Mutating a nanobody against a bacterial putative acetyltransferase

The starting design was a nanobody (VHH) that sat with its CDR2 and CDR3 loops against a putative acetyltransferase from bacteria. All structures and effects on binding described here were computed, and none was measured in an experiment.

Target sequence: MQTKISLVPLQDDDREQFIRDNQDAFNYGAMEEFGLRDNHFEEDGEIISRSTIEESIDHGIAYRIMLDNQPVGGLILKIDGSHGELEILFVSPHAHSKGIGYTAWCAVEELYPQVKVWQTVTPYFEKRNIHFYVNRCGFHIVEFYNAHRQ

Starting design: QVQLQESGGGLVQAGGSLRLSCAASGGTPILVVRGWFRQAPGKEREFVAASTRDGDATYYADSVRGRFTISRDNAKNTVYLEMNSLKPEDTAVYYCAALTYYTLGLRDPDVWEFWGQGTQVTVSS

The two are predicted to dock like this:
């Protein structure tokens, strides 16, 4: 058993796959919470738009989450002094039961020990995500919104 | 491809200071964690210090905390270990090491991808 979680800075040749994996993971999460999405995501069928992910990558710090050399998720941060923002965290659907999100988050906190306050803003709300971010990781909830733009 | 080269070792009196350097060359991947290990005769290689490129975090073994300082010069692709208040038990071959990823468990030598050849530090009483 070797469950080694690592954070690899996002590489240029992984950008396209990172975007697709991000969208797939968010789409899966929405299906789990609300069933089939036949309502407010009809414009391109995605919970989070490609342009939202691209802007986050270009203006943030993106990491691929690896488990034993396999990509299993990703995250994007913004760091400004002692304040940090978790913009995006996704875990591939097949990896959810392995505590990957929490372990990846622990690695982020160790990587940025100067950050005293972490916040998250997510285009999608889920009760388990609130518990995870607020109670396990100590985040402040800044805002909630649905994915209504591209 | 990645090559790590230590320098700055030598003989020093107890209480003295040394500065080790480790220059990286020959690689295309960005080295995001740099570290130092040491191995005394007859002992296992042990963690000394590490520094991350992102977050500028530093980590130290308890036996060296407060005496050793790790630092980086990214322009020279070089990491340093400033060793002060040296003791005879600091005598060892010092190895620099590097990673292209961030992970927990940096104290385990098996986690590290690249290693230097080592430089001898000898502290006389």
């Amino acid at each position: 058993m070797q469950t080694k979680i690592s954070l690899v800075p996002l590489q240029d040749d992984d950008r396209e796959q990172f975007i697709r994996d991000n969208q797939d993971a968010f789409n899966y999460g929405a299906m789990e919470e609300f069933g089939l999405r036949d309502n407010h995501f009809e414009e391109d069928g995605e919970i989070i738009s490609r342009s939202t992910i691209e802007e986050s990558i270009d203006h943030g710090i993106a990491y691929r989450i690896m488990l034993d050399n396999q990509p299993v998720g990703g995250l994007i941060l913004k760091i400004d002094g002692s304040h940090g923002e978790l913009e995006i965290l996704f875990v591939s659907p097949h990896a959810h039961s392995k505590g990957i999100g929490y372990t990846a988050w622990c690695a982020v906190e160790e990587l940025y020990p100067q950050v005293k306050v972490w916040q998250t803003v997510t285009p999608y709300f889920e009760k388990r995500n609130i518990h995870f971010y607020v109670n396990r990781c100590g985040f402040h909830i800044v805002e909630f919104y649905n994915a209504h733009r591209q | 491809q990645v090559q790590l080269q230590e320098s700055g070792g030598g003989l020093v009196q107890a209480g003295g200071s040394l500065r080790l350097s480790c220059a990286a060359s020959g690689g295309t991947p960005i080295l995001v964690v740099r570290g130092w290990f040491r191995q005394a005769p007859g002992k296992e290689r042990e963690f000394v210090a590490a520094s991350t490129r992102d977050g500028d975090a530093t980590y130290y073994a308890d036996s060296v905390r407060g005496r050793f300082t790790i630092s980086r010069d990214n322009a020279k692709n070089t990491v340093y270990l400033e060793m002060n208040s040296l003791k005879p038990e600091d005598t060892a071959v010092y190895y620099c090491a590097a990673l292209t990823y961030y992970t927990l468990g940096l104290r385990d030598p098996d986690v590290w991808e690249f290693w230097g050849q080592g430089t001898q530090v000898t502290v006389s009483s």

Residues are numbered sequentially along each chain, without an antibody numbering scheme. CDR3 lay along a strand of the target, Ile5 to Pro9, hydrogen bonding to its backbone, and reached the helix carrying Cys106, Ala107, Glu110 and Leu111. CDR2 covered the end of that helix, the following loop at Tyr112 and Pro113, and the target's nearby Tyr63. This design served as the first running best.

Design 1 carried A57H and T103L. Binder Ala57 had rested on target Pro113, while binder Thr103 hydrogen bonded to the Ile5 backbone and touched Ser6. Against the running best, the pair likely lost heavily on binding. No reliable pose emerged. Leucine cannot replace threonine's hydroxyl, and histidine may have crowded the target loop.

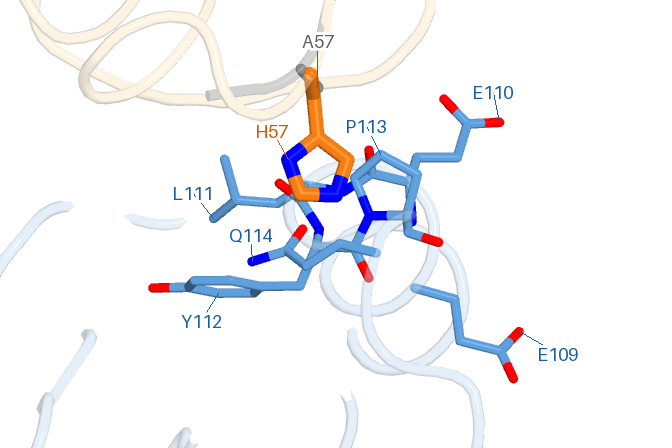
A57H laid onto the earlier pose near target Pro113, with the old side chain gray, the new one orange and target residues blue. Dashes in these pictures mark polar contacts in a single prediction; the description keeps to bonds found in a majority of the models.

Design 2 combined G55S and Y102F. Gly55 had only grazed target Leu111 through Gln114. Tyr102 had shared a backbone hydrogen bond with target Leu7 and lain against Tyr63 and Leu111. After these mutations, predicted affinity was much higher, and both were carried forward. Ser55 hydrogen bonded to the target's Leu111 backbone and met Tyr112. Phe102 kept the Leu7 bond and settled against Ala107, Glu110 and Leu111. Binder Tyr59 gained packing on Glu110, while binder Asp54 lost its packing on Tyr112. The new hydrogen bond, a nonpolar ring better suited to the helix, or both may have helped.

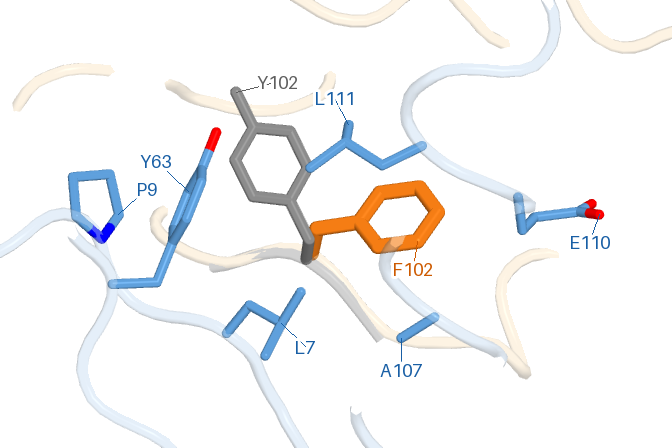
Y102F among target Leu7, Tyr63, Ala107, Glu110 and Leu111.

Design 3 looked at D54S and F102Q. Asp54 now only brushed target Tyr63 and Tyr112, whereas Phe102 bridged the strand and helix. The predicted call was greatly reduced binding. The binder could not be placed with confidence, perhaps because a polar amide was a poor match for target Ala107 and Leu111.

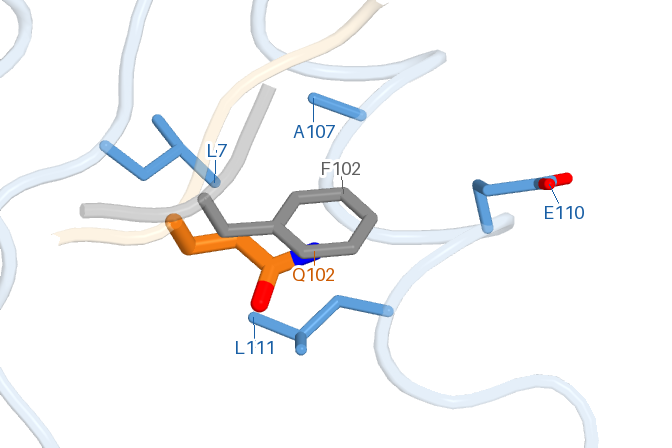
F102Q laid onto the earlier pose beside target Leu7, Ala107, Glu110 and Leu111.

Design 4 made F102S and T103P, at the residues bonded to the backbone of target Leu7 and Ile5. Against the running best, this likely lost by a wide margin. The pose was uncertain. Serine removed the ring, and proline, which lacks a backbone NH and restricts the chain, may have disturbed the pairing with the strand.

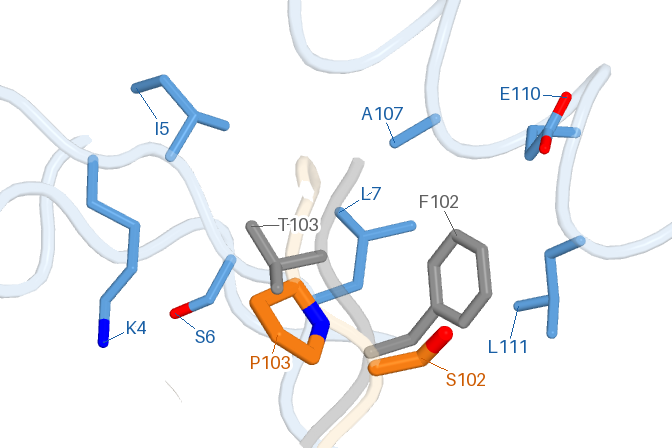
F102S and T103P laid onto the earlier pose near target Ile5, Ser6, Leu7 and Leu111.

Design 5 introduced T52V and Y101Q. Thr52 had touched target Leu111, and Tyr101 had hydrogen bonded to Lys4 while lying across Lys4, Ser6 and Val8. Afterward, computed affinity was much lower. Val52 still met Leu111, as binder Ser55 now did. Gln101 hydrogen bonded to target Ser6 and Asn69 and still touched Ser6 and Val8, but lost Lys4. The new bonds may not have repaid the loss of a broad ring, though T52V could also have contributed.

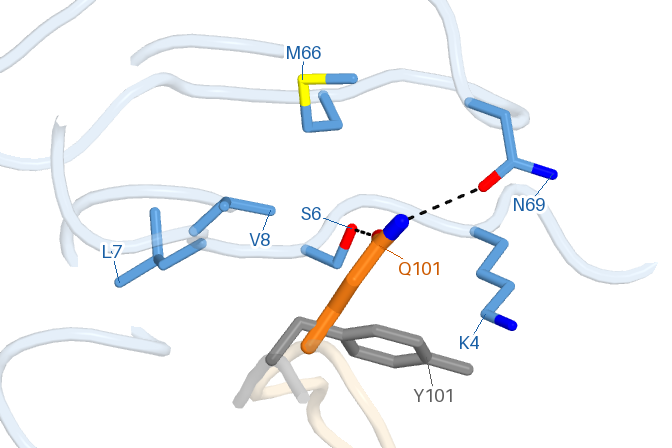
Y101Q near target Lys4, Ser6, Val8 and Asn69.

Design 6 looked at T52I and T100I. Thr52 had leaned on target Leu111, and Thr100 had scarcely reached Pro9. The prediction was a large drop in binding. No dependable pose was found, so the contacts offered no explanation.

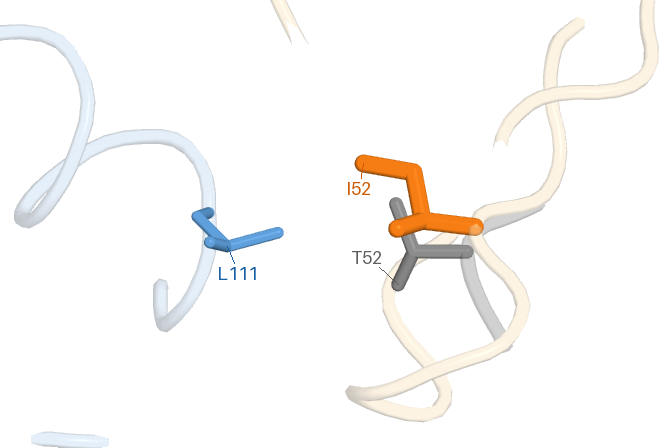
T52I beside target Leu111.

Design 7 carried Y59F, Y101W and L104F. Tyr59 had hydrogen bonded to the target's Glu110 backbone, Tyr101 had covered the strand, and Leu104 had nestled against Cys106, Ala107 and Glu110. Against the running best, the trio likely lost badly on binding. Its placement was unresolved. Phe59 lacked the bonding hydroxyl, and either of the larger side chains may have fitted poorly.

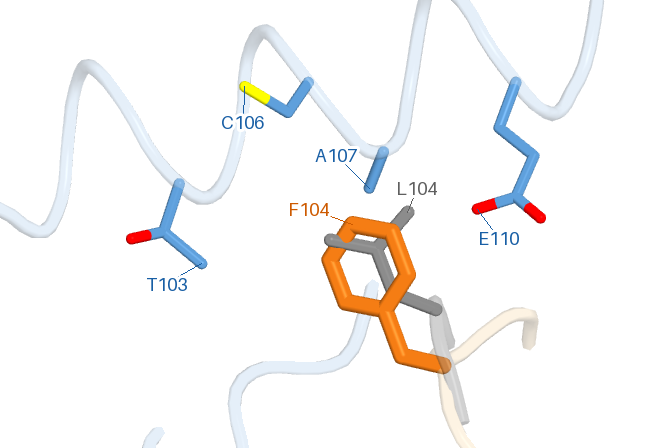
L104F near target Thr103, Cys106, Ala107 and Glu110.

Design 8 paired S55G with T103V. Binder Ser55 and Thr103 had hydrogen bonded to the backbone of target Leu111 and Ile5, respectively. After the change, predicted affinity was far lower. Gly55 hardly touched the target, and Val103 lay against Lys4 and Ser6 without the Ile5 bond. Since valine is close to threonine in shape, this suggested that one or both lost hydroxyls mattered.

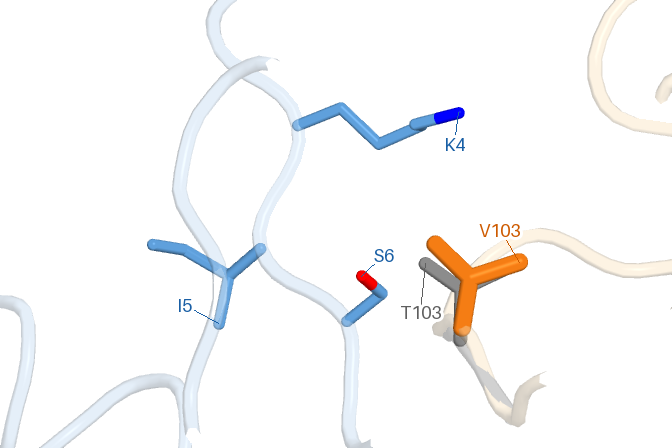
T103V beside target Lys4, Ile5 and Ser6.

Design 9 looked at S55P, Y59R and T103V, where the old residues had bonded to the target backbone at Leu111, Glu110 and Ile5. The predicted call was sharply reduced binding. There was no trustworthy pose, plausibly because all these hydroxyl anchors went at once.

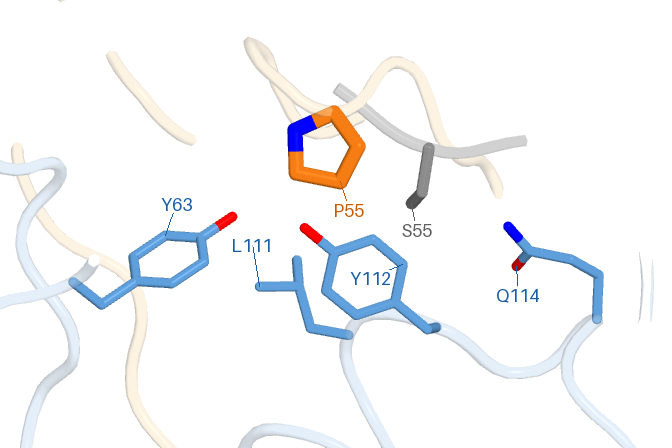
S55P near target Tyr63, Leu111, Tyr112 and Gln114.

Design 10 made S55A, T103E and V111Y. Binder Ser55 and Thr103 had held the target backbone, and binder Val111 had just brushed Lys4. Against the running best, this set likely lost heavily. The model did not settle on a pose. Missing hydroxyls were again a possible cause, alongside the added charge and bulk.

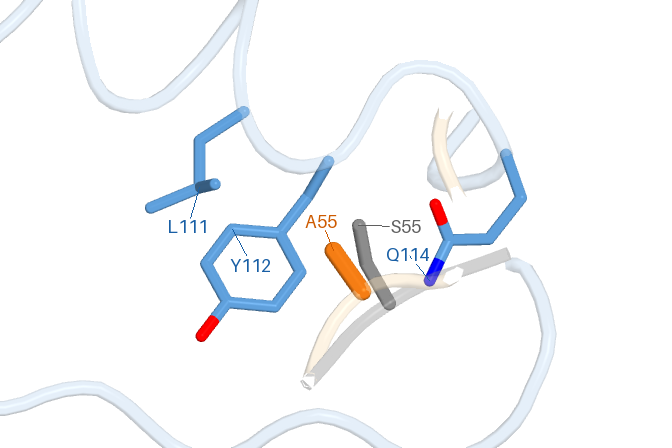
S55A near target Leu111, Tyr112 and Gln114.

Design 11 changed CDR2 with R53W, D54N and S55G. Arg53 had no stable contact, Asp54 had skimmed target Tyr63 and Tyr112, and Ser55 had bonded to Leu111. After these mutations, modelled affinity was much lower. Neither Trp53 nor Gly55 engaged the target steadily, and Asn54 only grazed Tyr112. Losing the serine's bond was a plausible cause, though it was not tested alone.

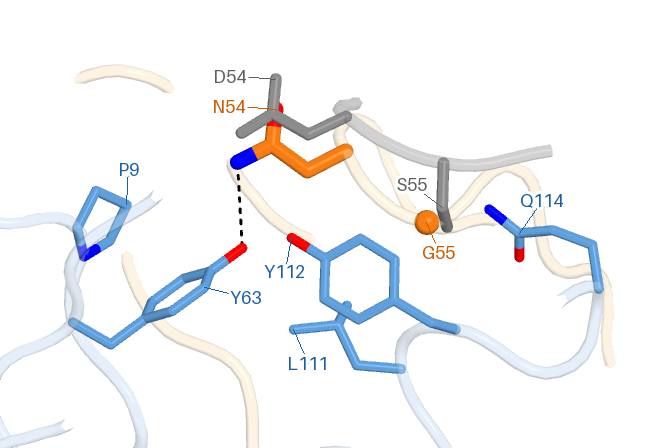
S55G and D54N near target Tyr63, Leu111 and Tyr112.

Design 12 looked at Y59I, F102G and D108S. Tyr59 had bonded to target Glu110, Phe102 had spanned Leu7 and the helix, and Asp108 had faintly touched Gln2. The predicted call was reduced binding. Ile59 met target Pro113, Gly102 kept only the Leu7 backbone bond, and Ser108 had no lasting contact. Binder Thr52 gained a bond to the Leu111 backbone and contact with Tyr112, and the backbone of binder Gly105 bonded to Glu110. However, binder Ser55 lost its hydrogen bond and Leu104 its contact with target Glu110. The rearrangement may have partly offset the missing rings.

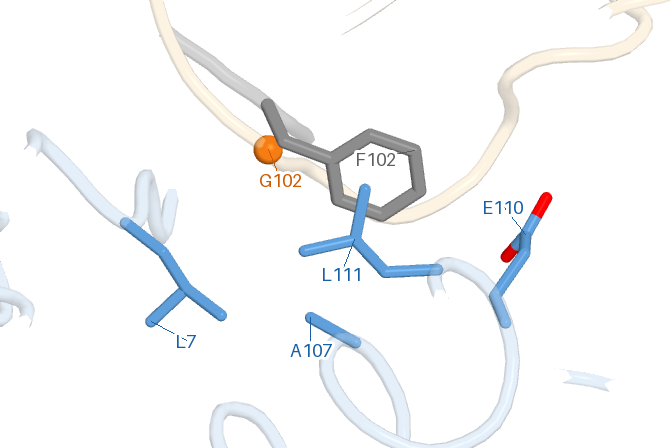
F102G beside target Leu7, Ala107, Glu110 and Leu111.

Design 13 carried I30R and D54V. Ile30, in CDR1, had no steady partner, and Asp54 had lightly touched target Tyr63 and Tyr112. Against the running best, the pair likely won on binding, and both mutations were kept. Val54 rested on target Leu111, while Arg30 made no stable contact. Binder Thr103 picked up target Lys4, and binder Tyr101 let go of Val8. Nonpolar contact with Leu111 was a reasonable explanation, but an indirect effect of Arg30 could not be excluded.

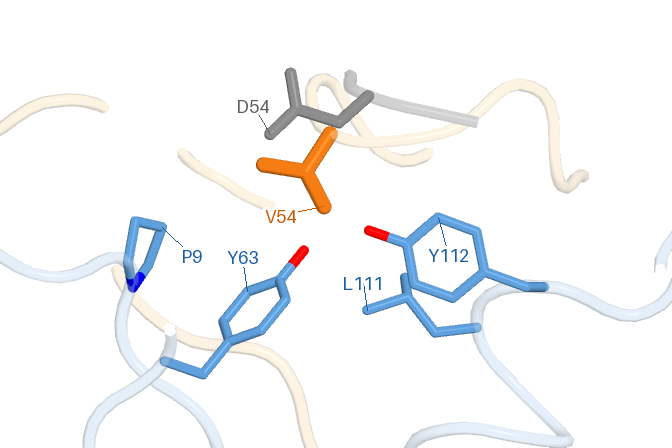
D54V near target Pro9, Tyr63, Leu111 and Tyr112.

Design 14 made Y59N and F102L. Both old rings had lain against target Glu110, with Phe102 also covering Ala107 and Leu111. Afterward, expected affinity was far lower. No pose was convincing. Asparagine may have been too short to bond to the Glu110 backbone, and leucine may not have matched the flat ring's fit.

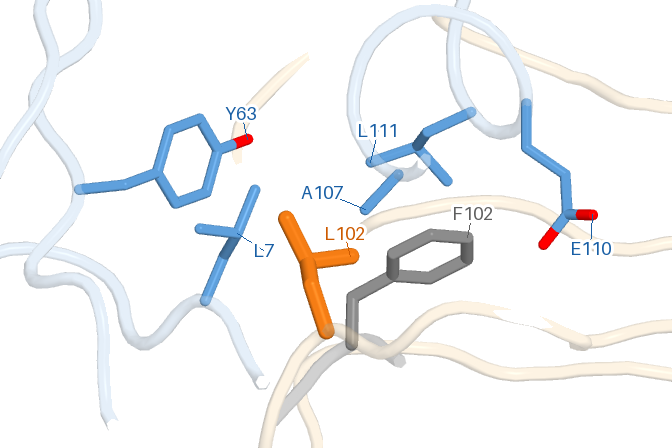
F102L among target Leu7, Tyr63, Ala107, Glu110 and Leu111.

Design 15 looked at S55Y and F102W. Ser55 had sat against target Leu111 and Tyr112, and Phe102 between Leu7 and the helix. The prediction was much weaker binding. The complex could not be modelled reliably, and the larger rings may have overfilled either site.

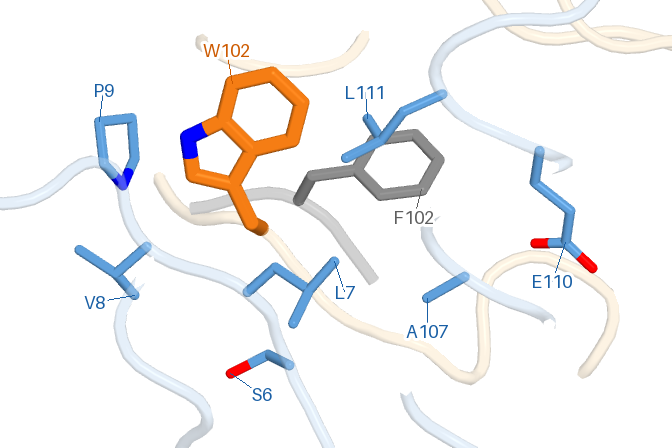
F102W near target Leu7, Pro9, Ala107 and Leu111.

Design 16 combined V54E, G105L and L106Y. Val54 had touched target Leu111, while binder Gly105 and Leu106 had no persistent contacts. Against the running best, this likely won on binding, and it became the new running best. Glu54 hydrogen bonded to target Tyr63 and lay against Tyr63 and Leu111. Leu105 reached target Gln2 and Lys4, and Tyr106 both bonded to and leaned on Glu110. Binder Tyr101 regained Val8 as binder Thr103 lost Lys4. Glutamate seemed long enough to cover Leu111 and still reach a polar partner, and CDR3 covered more surface, but the gain could not be assigned to any one mutation.

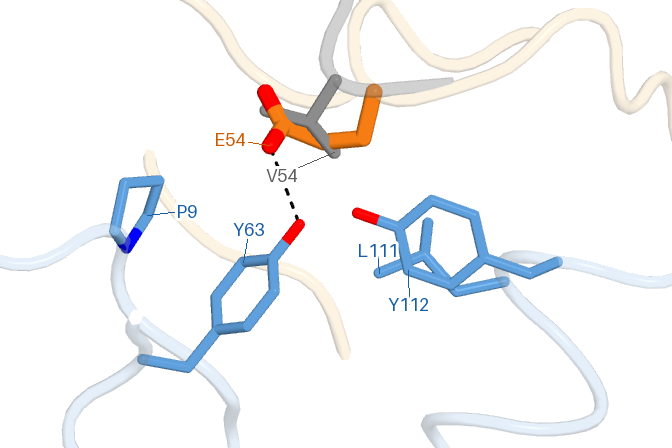
V54E near target Pro9, Tyr63, Leu111 and Tyr112.

Design 17 introduced S55L and Y59L, replacing residues bonded to the backbone of target Leu111 and Glu110. After the change, computed affinity was much lower. The pose was unreliable, possibly because leucine side chains could make neither hydrogen bond.

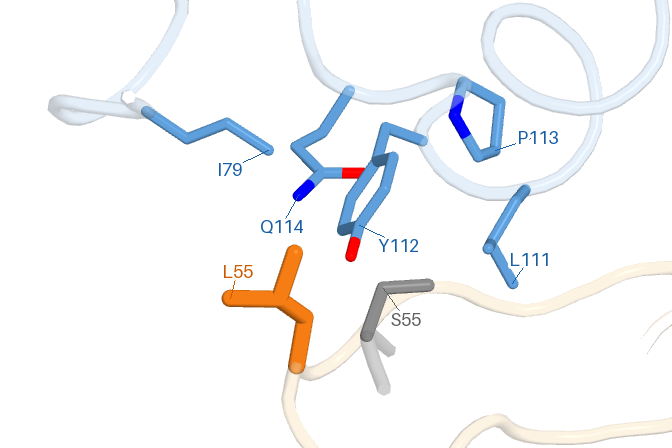
S55L near target Leu111, Tyr112, Pro113 and Gln114.

Design 18 looked at S55V and L105F. Ser55 had bonded to target Leu111 and touched Tyr112, and Leu105 had met Gln2 and Lys4. The predicted call was reduced binding. Phe105 kept the same partners, while Val55 retained only Tyr112. Binder Glu54 also lost its hold on Tyr63 and Leu111, suggesting that the branched valine both removed a hydrogen bond and displaced its neighbor.

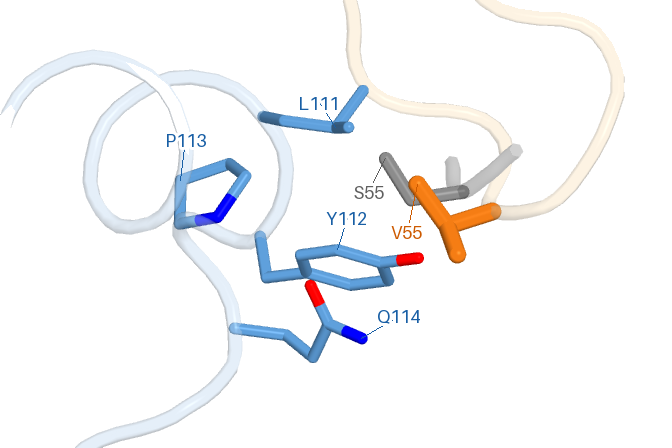
S55V near target Leu111, Tyr112, Pro113 and Gln114.

The best overall was design 16, which carried I30R, D54E, G55S, Y102F, G105L and L106Y relative to the start. It was predicted to bind far better than the starting design, and its interface was modelled with confidence.

Final design: QVQLQESGGGLVQAGGSLRLSCAASGGTPRLVVRGWFRQAPGKEREFVAASTRESDATYYADSVRGRFTISRDNAKNTVYLEMNSLKPEDTAVYYCAALTYFTLLYRDPDVWEFWGQGTQVTVSS

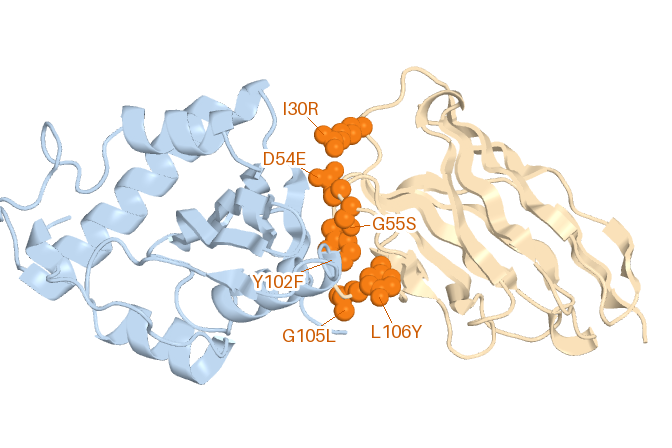
The whole final complex, with the target pale blue, the binder pale orange and side chains that differ from the start as orange spheres.

The predictions favored a binder that held the target's exposed backbone in two places. Along the strand, binder Phe102 paired its backbone with Leu7 and binder Thr103 bonded to Ile5, with the ring of binder Tyr101 spread over Lys4, Ser6 and Val8. At the end of the helix, the binder's small Ser55 and long Tyr59 offered hydroxyls to the backbone of Leu111 and Glu110. Between these anchors, the favored designs set binder Phe102 and Leu104 against the helix, with compact Thr52 and Ala57 on target Leu111 and Pro113. There was room to add contacts at the edges, where binder Glu54, Leu105 and Tyr106 were favored as a group.

The predictions went against every design that removed the hydroxyl at binder position 55, 59 or 103, replaced Phe102 with something smaller, more polar or larger, or altered Thr52, Ala57, Tyr101 or Leu104. Because mutations always came in groups, each of these preferences is an inference about its position.